# Tuning an antibody Fv against a LAGLIDADG domain protein

Target sequence: MAPELVISYQDALLFVKHRLTGFAHGMLKPWALEHGMNYSMLVNLKNDKIHKQTPLLLQRLLGLFGFETSPMRIQADGVPTYVFLLKDKRTVKAFRQQLQFFDATPNT

Starting Fv: VH: QVQLVQSGAEVKKPGSSVKVSCKASGYTFTISPMNWVRQAPGQGLEWIGQIKPRSGGTNYNAKFQGRVTITVDKSTTTAYMELSSLRSEDTAVYFCAGGGFGPYGPYFAYWGQGTTVTVSS VL: DIQMTQSPSSLSASVGDRVTITCKASQDIINFLAWYQQKPGKAPKFLIYYASRSAWGVPDRFSGSGSGTDFTLTISSLQPEDFATYFCQQLYNFPLTFGQGTKLEIK

In silico complex, binder last:
């Protein structure tokens, strides 16, 4: 596995939560319906109400937000978690750049 | 409904400054960067810079570095672009753009109506 | 800085024509490219993002394609309201830069 092609679950989640929060008022629900997704699930994800890892949901949302990924299950310090594989280093760079556009902290 | 509403037209003398405002509504102001773009008469679009509203962090086009200041007032969800030491070639329509961070990411999904700035002696 | 070069600078076409406008980046921008339509006296209208995805409400006759450095906007059957100036923009790296524009006129 090429660690330079991998983004962490935490960074993927931060990206997705930020993008979901950025929808114009009243527009997330019709967008969810258009893409065959459960609106309440997206609201729960955005608001940290989902207390387990959801790699397939994040993969779907990352793809809709411009980043095709492959989720991979790994052991980090003996704890199972997911990371996301991107196709090349330039795509990882592009993801990191867009993550830096986000004007958020983990506690806000 | 996302709206970006800009301040009115300005006529300025060379050497002075102009400050254009952009009032945003219909989305979470602090999430999406706000960009400023200008268009001289009969010319193309030129990116001036952007601001991240929560942190106040800015990125400027080097062409304007030292003459431009982009700021925000989070309480009124308003962005400002101030351009100093005006010259006749600064005559242009100035636009704010942004607010698309949900489905459209960094792309300029919504634009203000434009503010005409005329610099003449 | 990444330069964006559009071709042609202007063209004349008739209602019903298929029109192709190209945009070339001076370096690889993957697919971080947008297209805008602008009519005189108006702000640009957002058409295409990620090179090929249509913004909400954009007519199906508008399509974008390309990746890397070479990008194309196609209007499959030109309508009277499509006569405007079209701009591409790269959003891969700062400074964010636009193409010089392509003016589409009635023949």
């Amino acid at each position: 596995m090429a660690p330079e092609l991998v983004i962490s679950y935490q960074d993927a989640l931060l990206f997705v939560k930020h993008r979901l929060t950025g929808f114009a008022h009243g527009m997330l629900k019709p967008w969810a319906l258009e893409h065959g997704m459960n609106y309440s699930m997206l609201v729960n994800l955005k608001n940290d109400k989902i207390h387990k890892q959801t790699p397939l949901l994040l993969q779907r949302l990352l793809g809709l937000f411009g980043f095709e990924t492959s989720p991979m299950r790994i052991q980090a310090d003996g704890v199972p978690t997911y990371v996301f594989l991107l196709k090349d280093k330039r795509t990882v760079k592009a993801f990191r750049q867009q993550l830096q556009f986000f004007d958020a902290t983990p506690n806000t | 409904q996302v709206q970006l509403v800009q301040s009115g037209a300005e006529v300025k003398k060379p050497g002075s400054s102009v400050k254009v405002s952009c009032k945003a509504s219909g989305y979470t102001f602090t999430i999406s960067p706000m960009n400023w773009v200008r268009q001289a008469p009969g010319q193309g679009l030129e990116w001036i810079g952007q601001i991240k509203p929560r942190s106040g962090g800015t990125n400027y086009n080097a062409k304007f570095q030292g003459r431009v200041t982009i700021t925000v007032d989070k309480s009124t969800t308003t962005a400002y672009m101030e351009l100093s030491s005006l010259r006749s070639e600064d005559t242009a329509v100035y636009f704010c753009a942004g607010g698309g961070f949900g489905p459209y990411g960094p792309y300029f999904a919504y634009w203000g109506q434009g503010t005409t700035v005329t610099v003449s002696s | 800085d990444i330069q964006m070069t559009q071709s042609p600078s202007s063209l004349s076409a008739s209602v019903g024509d298929r029109v192709t406008i190209t945009c070339k980046a001076s370096q690889d921008i993957i697919n971080f490219l947008a297209w805008y339509q602008q009519k005189p006296g108006k702000a640009p209208k957002f058409l295409i993002y990620y090179a090929s995805r249509s913004a909400w409400g954009v007519p199906d006759r508008f399509s974008g394609s390309g990746s890397g450095t070479d990008f194309t906007l196609t209007i499959s059957s030109l309508q009277p309201e499509d006569f405007a100036t079209y701009f591409c923009q790269q959003l891969y790296n700062f400074p964010l830069t636009f193409g010089q524009g392509t003016k589409l006129e009635i023949k």

The target is a homing endonuclease LAGLIDADG domain-containing protein from Hymenobacter sp. CRA2. Its site brings together R19 to H25, a patch around F65, and a helix and loop running from R90 past D103.

Antibody residues are marked VH or VL, with numbering sequential along each chain. Nothing here is measured: all structures and effects on binding are a model's predictions. Each variant is made from the current lead, the best design so far, and compared with it.

## 1. VH G102N

The backbone of VH G102, in CDR-H3, hydrogen-bonds to target R19 and G22. How does the VH G102N variant fare against the starting design?

It is predicted to fare far worse and is dropped. No reliable binding pose emerges, so one can only infer that a side chain fits poorly here.

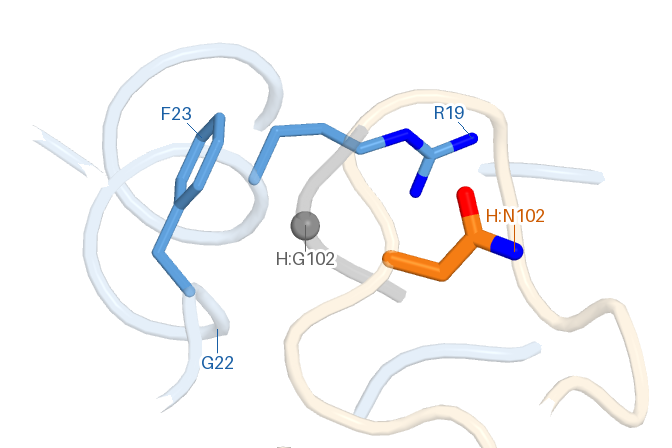
VH G102N, with the old residue gray, the new one orange, and target R19, G22 and F23 blue. These views use one predicted model apiece and draw its polar contacts as dashes; the text follows the consensus of the predictions, so the two can differ.

## 2. VL L91G

VL L91, in CDR-L3, has no lasting contact with the target. Does VL L91G bring about stronger binding?

Yes, stronger binding is predicted, and this variant becomes the current lead. Glycine makes no steady contact either, but VH Y27 now rests against target A24 and VL Y50 hydrogen-bonds to target R19. Removing bulk may let neighbouring loops settle.

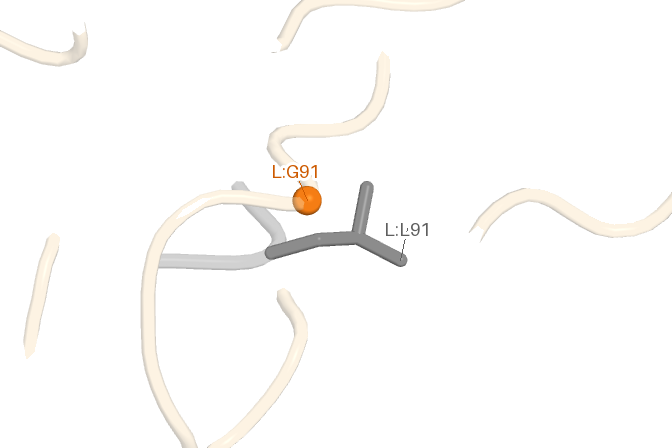
VL L91G, with no target residue near enough to show.

## 3. VH G26P and VH S32T

In CDR-H1, VH G26 hydrogen-bonds backbone to backbone with target H25, while VH S32 grazes target G22. Would VH G26P with VH S32T likely compromise the antibody's hold?

Yes, the modelled hold weakens, and the pair is dropped. Threonine sits against target G22, but the bond to target H25 and the VH Y27 contact with target A24 disappear. Proline may distort the loop, though this variant cannot separate the changes.

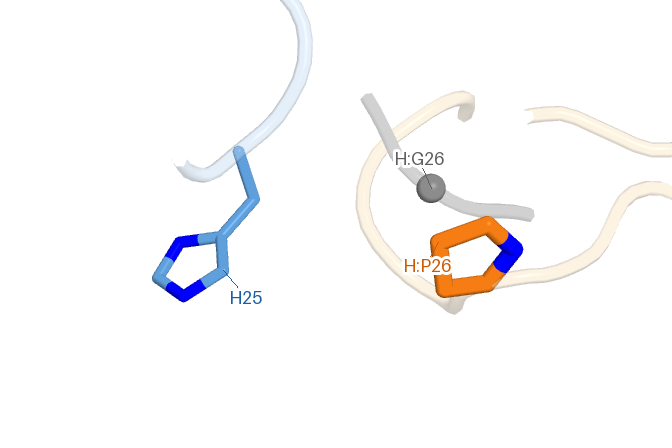
VH G26P beside target H25.

## 4. VH P33L

VH P33, in CDR-H1, only brushes target F101. How does VH P33L compare with the current lead?

Its predicted binding is far worse. Leucine does press against target F101, but VH F101 loses its bond to target R19 and its packing with target F102. The added bulk seems to displace CDR-H3.

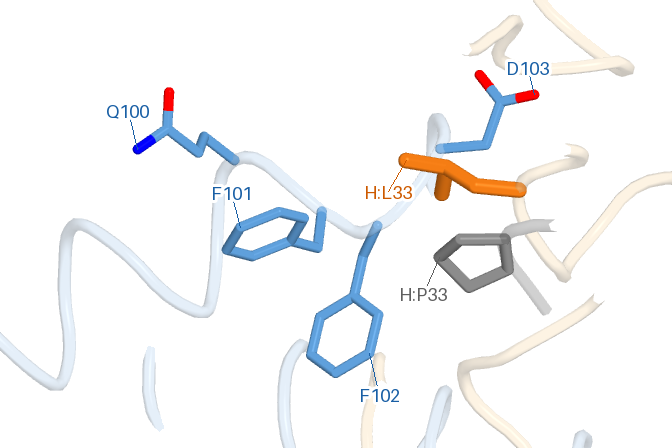
VH P33L near target Q100, F101, F102 and D103.

## 5. VH G26P

VH G26 pairs with the backbone of target H25. Does VH G26P alone strengthen binding?

No, predicted binding weakens. That bond goes, and VH Y27 leaves target A24, so these losses do not require VH S32T. Proline has a restricted backbone and no amide hydrogen, and probably cannot reproduce glycine's geometry.

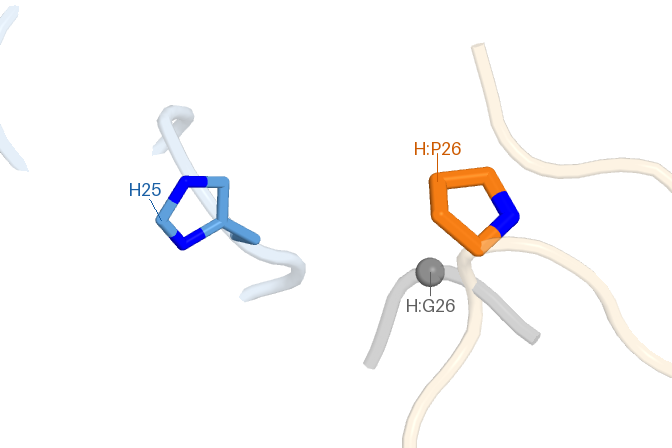
VH G26P with target H25.

## 6. VH K52L and VH Y110W

VH K52, in CDR-H2, hydrogen-bonds to the backbone of target Q100 and lies against target F101 and D103. VH Y110, in CDR-H3, skims target A24. Would VH K52L with VH Y110W likely loosen the hold?

Yes, the computed hold is far weaker. Leucine keeps only the target F101 contact, tryptophan finds no steady partner, and VH G26 and VH Y27 release target H25 and A24. Losing lysine's amine near an acidic residue is a plausible cost, but neither change is tested alone.

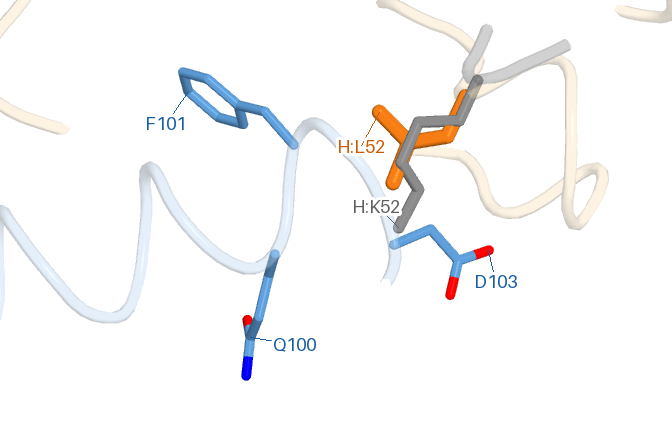
VH K52L near target Q100, F101 and D103.

## 7. VH G100K

VH G100, in CDR-H3, lightly touches target G22. How does the VH G100K variant fare?

It fares far worse in the prediction. Lysine reaches target A24, while VH Y27 loses that contact and VH G26 loses its bond to target H25. The long side chain apparently crowds out CDR-H1.

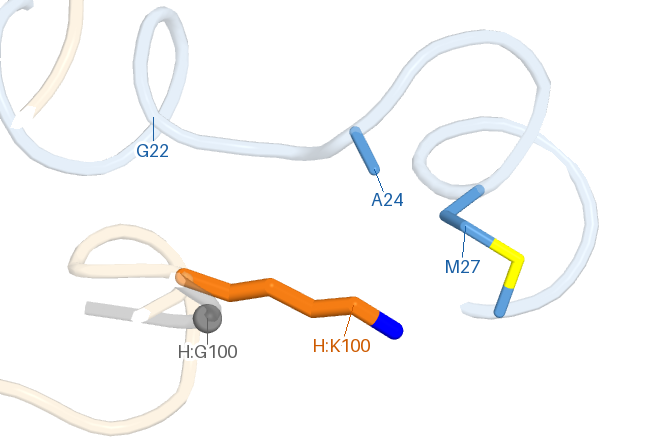
VH G100K near target G22, A24 and M27.

## 8. VH I31Y and VL Y92E

VH I31, in CDR-H1, lies against target T21 and G22, and VL Y92, in CDR-L3, covers target A94. Do VH I31Y and VL Y92E together yield stronger binding?

No, binding is expected to weaken. The new tyrosine keeps only target T21, and glutamate leaves target A94, just reaching target Q97. Reduced packing at either position could be responsible.

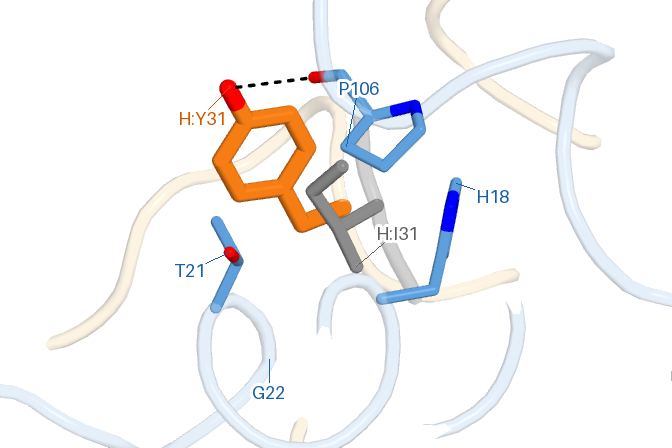
VH I31Y near target H18, T21, G22 and P106.

## 9. VH F101I and VH G102N

VH F101, in CDR-H3, nestles against target R19, F101 and F102, and its backbone bonds to that arginine. VH G102 bonds to target R19 and G22. Would VH F101I with VH G102N likely compromise the hold?

Yes, a weaker hold is predicted. Isoleucine merely grazes target G22, asparagine leans on target R19 without the former bonds, and VH G26 releases target H25. Hydrogen bonds appear elsewhere, to target Q98, Q100 and F102, but seemingly cannot replace the CDR-H3 contacts.

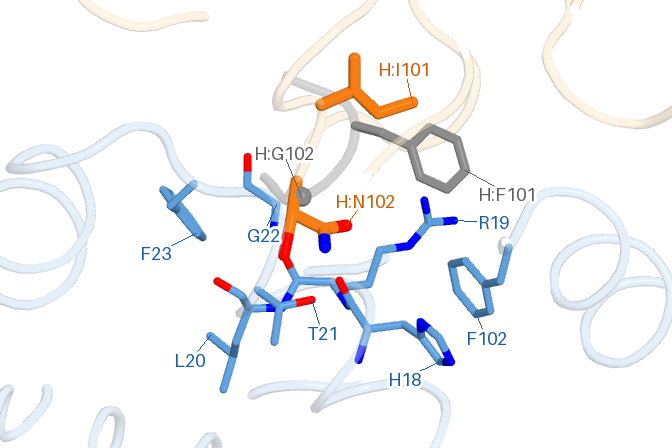
VH F101I and VH G102N among target residues including R19, G22, F23 and F102.

## 10. VH G26P and VH F101W

VH G26 bonds to target H25, and VH F101 engages target R19, F101 and F102. How does VH G26P with VH F101W compare with the current lead?

It is computed to bind worse. Tryptophan keeps the backbone bond and aromatic contacts but stops packing against target R19. The target H25 and A24 contacts vanish again. Since VH G26P is unfavorable alone, tryptophan's own effect is unclear.

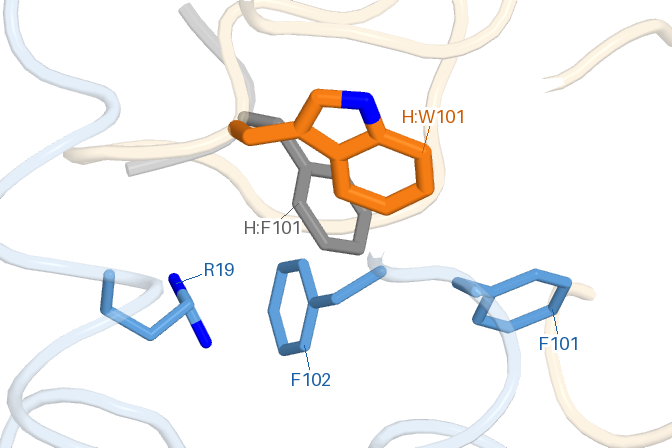
VH F101W near target R19, F101 and F102.

## 11. VH G102L

VH G102 holds target R19 and G22 through its backbone. Does VH G102L bring about stronger binding?

No, predicted binding weakens greatly. The pose shifts, leucine only skims target G22, and the glycine's bonds are lost. VH F101 also loses its bond to target R19, and CDR-H1 leaves target A24 and H25. As with asparagine, this close approach probably leaves little room for a side chain.

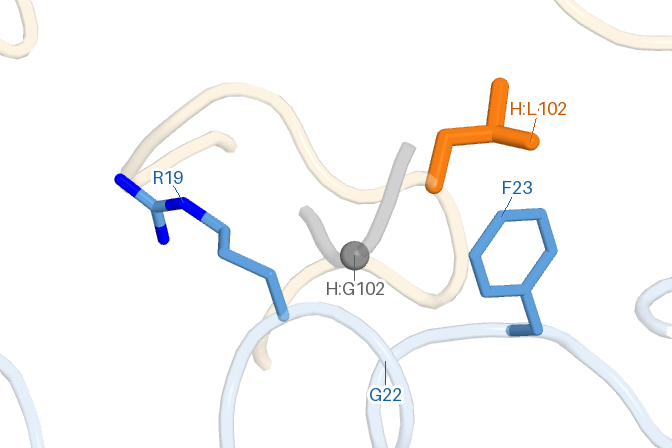
VH G102L near target R19, G22 and F23.

## 12. VH G26S and VL G91S

VH G26 bonds to target H25, whereas VL G91 has no steady target partner. Would VH G26S with VL G91S likely weaken the hold?

Yes, the modelled hold is much weaker. VH S26 loses the bond and just brushes target A24, while VL S91 gains no contact. VH Y27 leaves target A24, and VH G102 loses its bond to target G22. Even a small side chain may disturb the loops, though either change could be the cause.

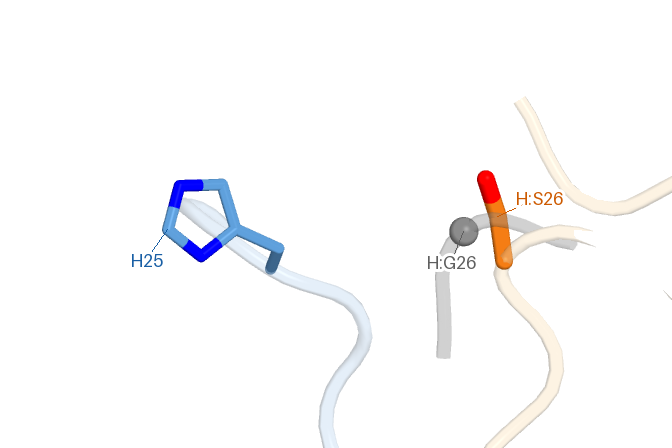
VH G26S beside target H25.

## 13. VH G105K

VH G105, in CDR-H3, makes glancing contact with target R19. How does the VH G105K variant fare?

It is predicted to fare worse. Lysine lies against target F102 and bonds through its backbone to target R19, while VH F101 gives up its own bond there and meets target F23 and A24. CDR-H1 loses target A24 and H25. Despite a new bond from VL G91 to target Q98, the rearrangement appears to cost more than it gains.

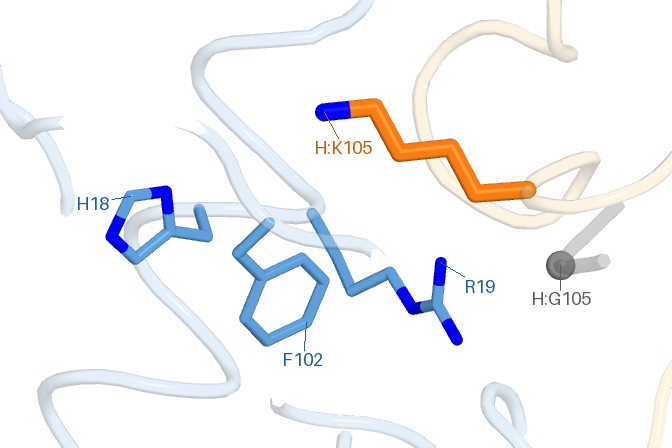
VH G105K near target H18, R19 and F102.

## 14. VH I31N and VL F32L

VH I31 rests on target T21 and G22, and VL F32, in CDR-L1, on target F67 and A94. Do VH I31N and VL F32L together strengthen binding?

Yes, predicted binding is stronger, and both changes join the current lead. Asparagine stays against target T21 and hydrogen-bonds to its backbone, while leucine only grazes target A94 and Q98. The new bond is a plausible benefit, but neither change can be credited alone.

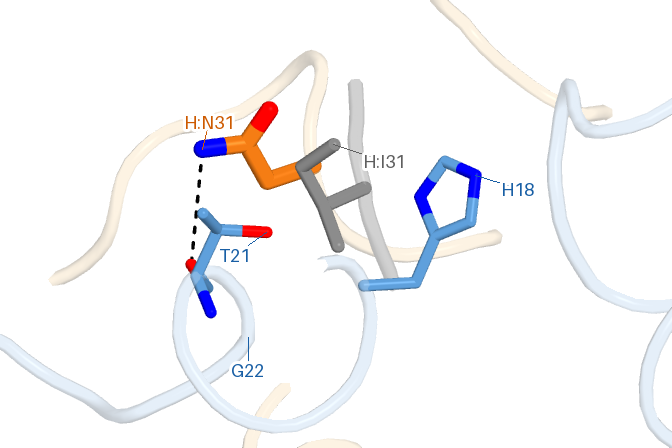
VH I31N near target H18, T21 and G22.

## 15. VH G26T

VH G26 still pairs with the backbone of target H25. Would VH G26T likely compromise the hold?

Yes, the expected hold is far weaker. Threonine has no lasting contact, VH T28 loses a backbone bond to target H25, and VH N31 loses its bond to target T21. Together with the proline and serine variants, this suggests that the loop's shape depends on glycine.

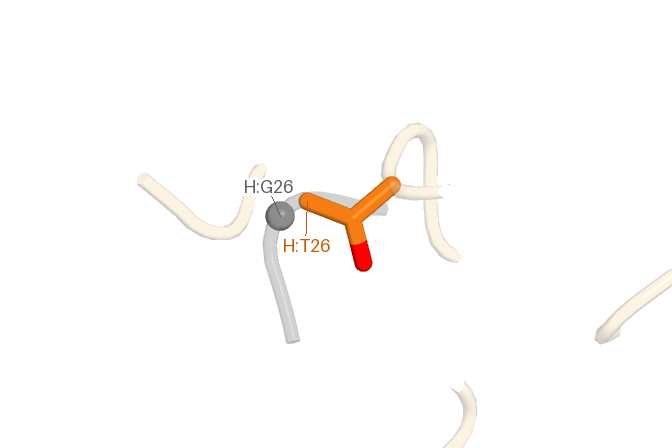
VH G26T, with the earlier binder overlaid on the new pose and no target residue near enough to show.

## 16. VH G57K

VH G57, in CDR-H2, makes no sustained target contact. How does VH G57K compare with the current lead?

It fares about equally in the prediction and is not kept. Lysine finds no partner either and may face solvent. VH R54 gains contacts with target A104 and P106, and VL I30 loses target T91, with little apparent net effect.

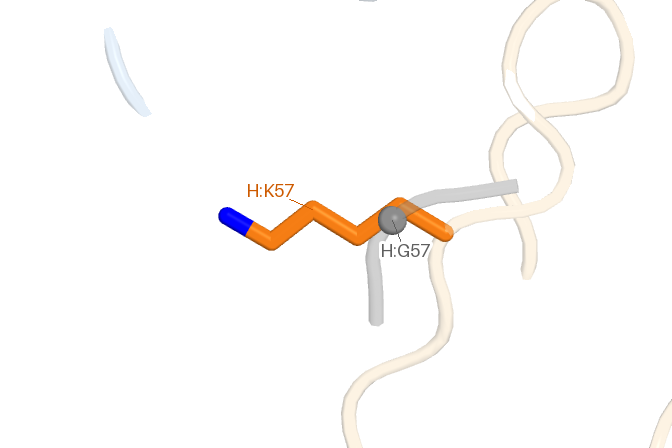
VH G57K, with no target residue close enough to draw.

## 17. VH F101E

VH F101 lies against target R19, F101 and F102, with a backbone bond to the arginine. Does VH F101E bring about stronger binding?

No, computed binding weakens. Glutamate keeps the backbone bond but packs only with target F102 and forms no salt bridge to target R19. VH G102 loses its bond to target G22, although VH R54 gains target A104 and P106. A charged group probably suits this aromatic patch less well than a ring.

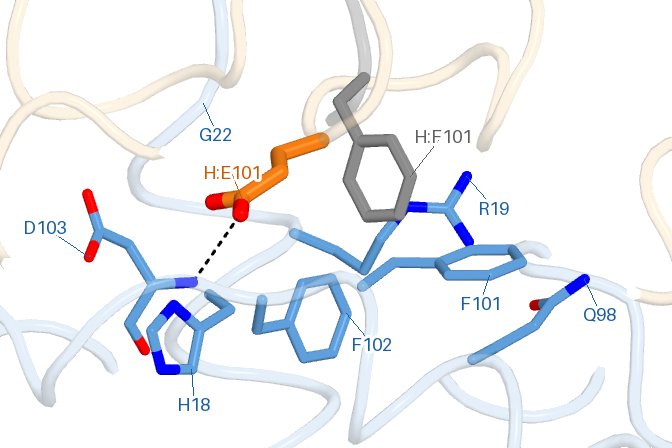
VH F101E among target residues including R19, G22, F101 and F102.

## 18. VL F94L

VL F94, in CDR-L3, sits against target F101. Would VL F94L likely loosen the hold?

That is unlikely: the hold is predicted to tighten, and the variant becomes the current lead. Leucine keeps the target F101 contact, and VL D28 gains a backbone hydrogen bond to target R90. A smaller hydrophobic side chain may let VL seat better, though the local contacts do not explain the gain.

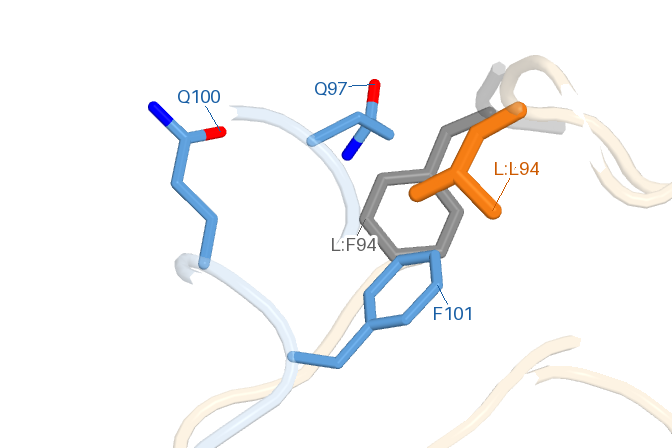
VL F94L near target Q97, Q100 and F101.

## The resulting design

The best design overall carries VH I31N, VL F32L, VL L91G and VL F94L. It is predicted to bind far better than the start, with a confidently modelled interface.

Its sequence: VH: QVQLVQSGAEVKKPGSSVKVSCKASGYTFTNSPMNWVRQAPGQGLEWIGQIKPRSGGTNYNAKFQGRVTITVDKSTTTAYMELSSLRSEDTAVYFCAGGGFGPYGPYFAYWGQGTTVTVSS VL: DIQMTQSPSSLSASVGDRVTITCKASQDIINLLAWYQQKPGKAPKFLIYYASRSAWGVPDRFSGSGSGTDFTLTISSLQPEDFATYFCQQGYNLPLTFGQGTKLEIK

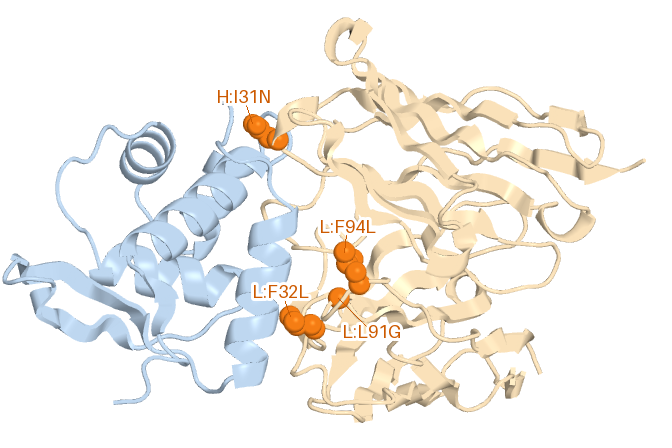
The final complex, with the target pale blue, the binder pale orange, and side chains that differ from the start as orange spheres.

## What this target wants from a binder

The predictions favor close backbone contact along target R19 to H25. That means glycine at VH 26 and VH 102, VH Y27 against target A24, and no lysine at VH 100 or VH 105. Asparagine at VH 31 adds a bond to target T21, though its benefit is seen only together with VL F32L.

Around target F101 and F102, they favor well-fitted hydrophobic groups: phenylalanine at VH 101 and leucine at VL 94, alongside the unchanged VH P106. Polar VH K52, VH R54 and VH S55 border this patch at target Q100 and D103.

In VL, glycine is preferred at position 91 despite making no steady contact. The modelled interface also uses acidic VL D28 against target R90, aromatic VL Y92 along the same helix, and hydrogen bonds from VL Y50 and VL R53 to the backbone of target G63 to F65. None of these is varied alone.

The predictions argue against extra bulk at VH 33, a negative charge at VH 101, and any new contact made at the expense of the backbone bonds to target R19, G22 and H25.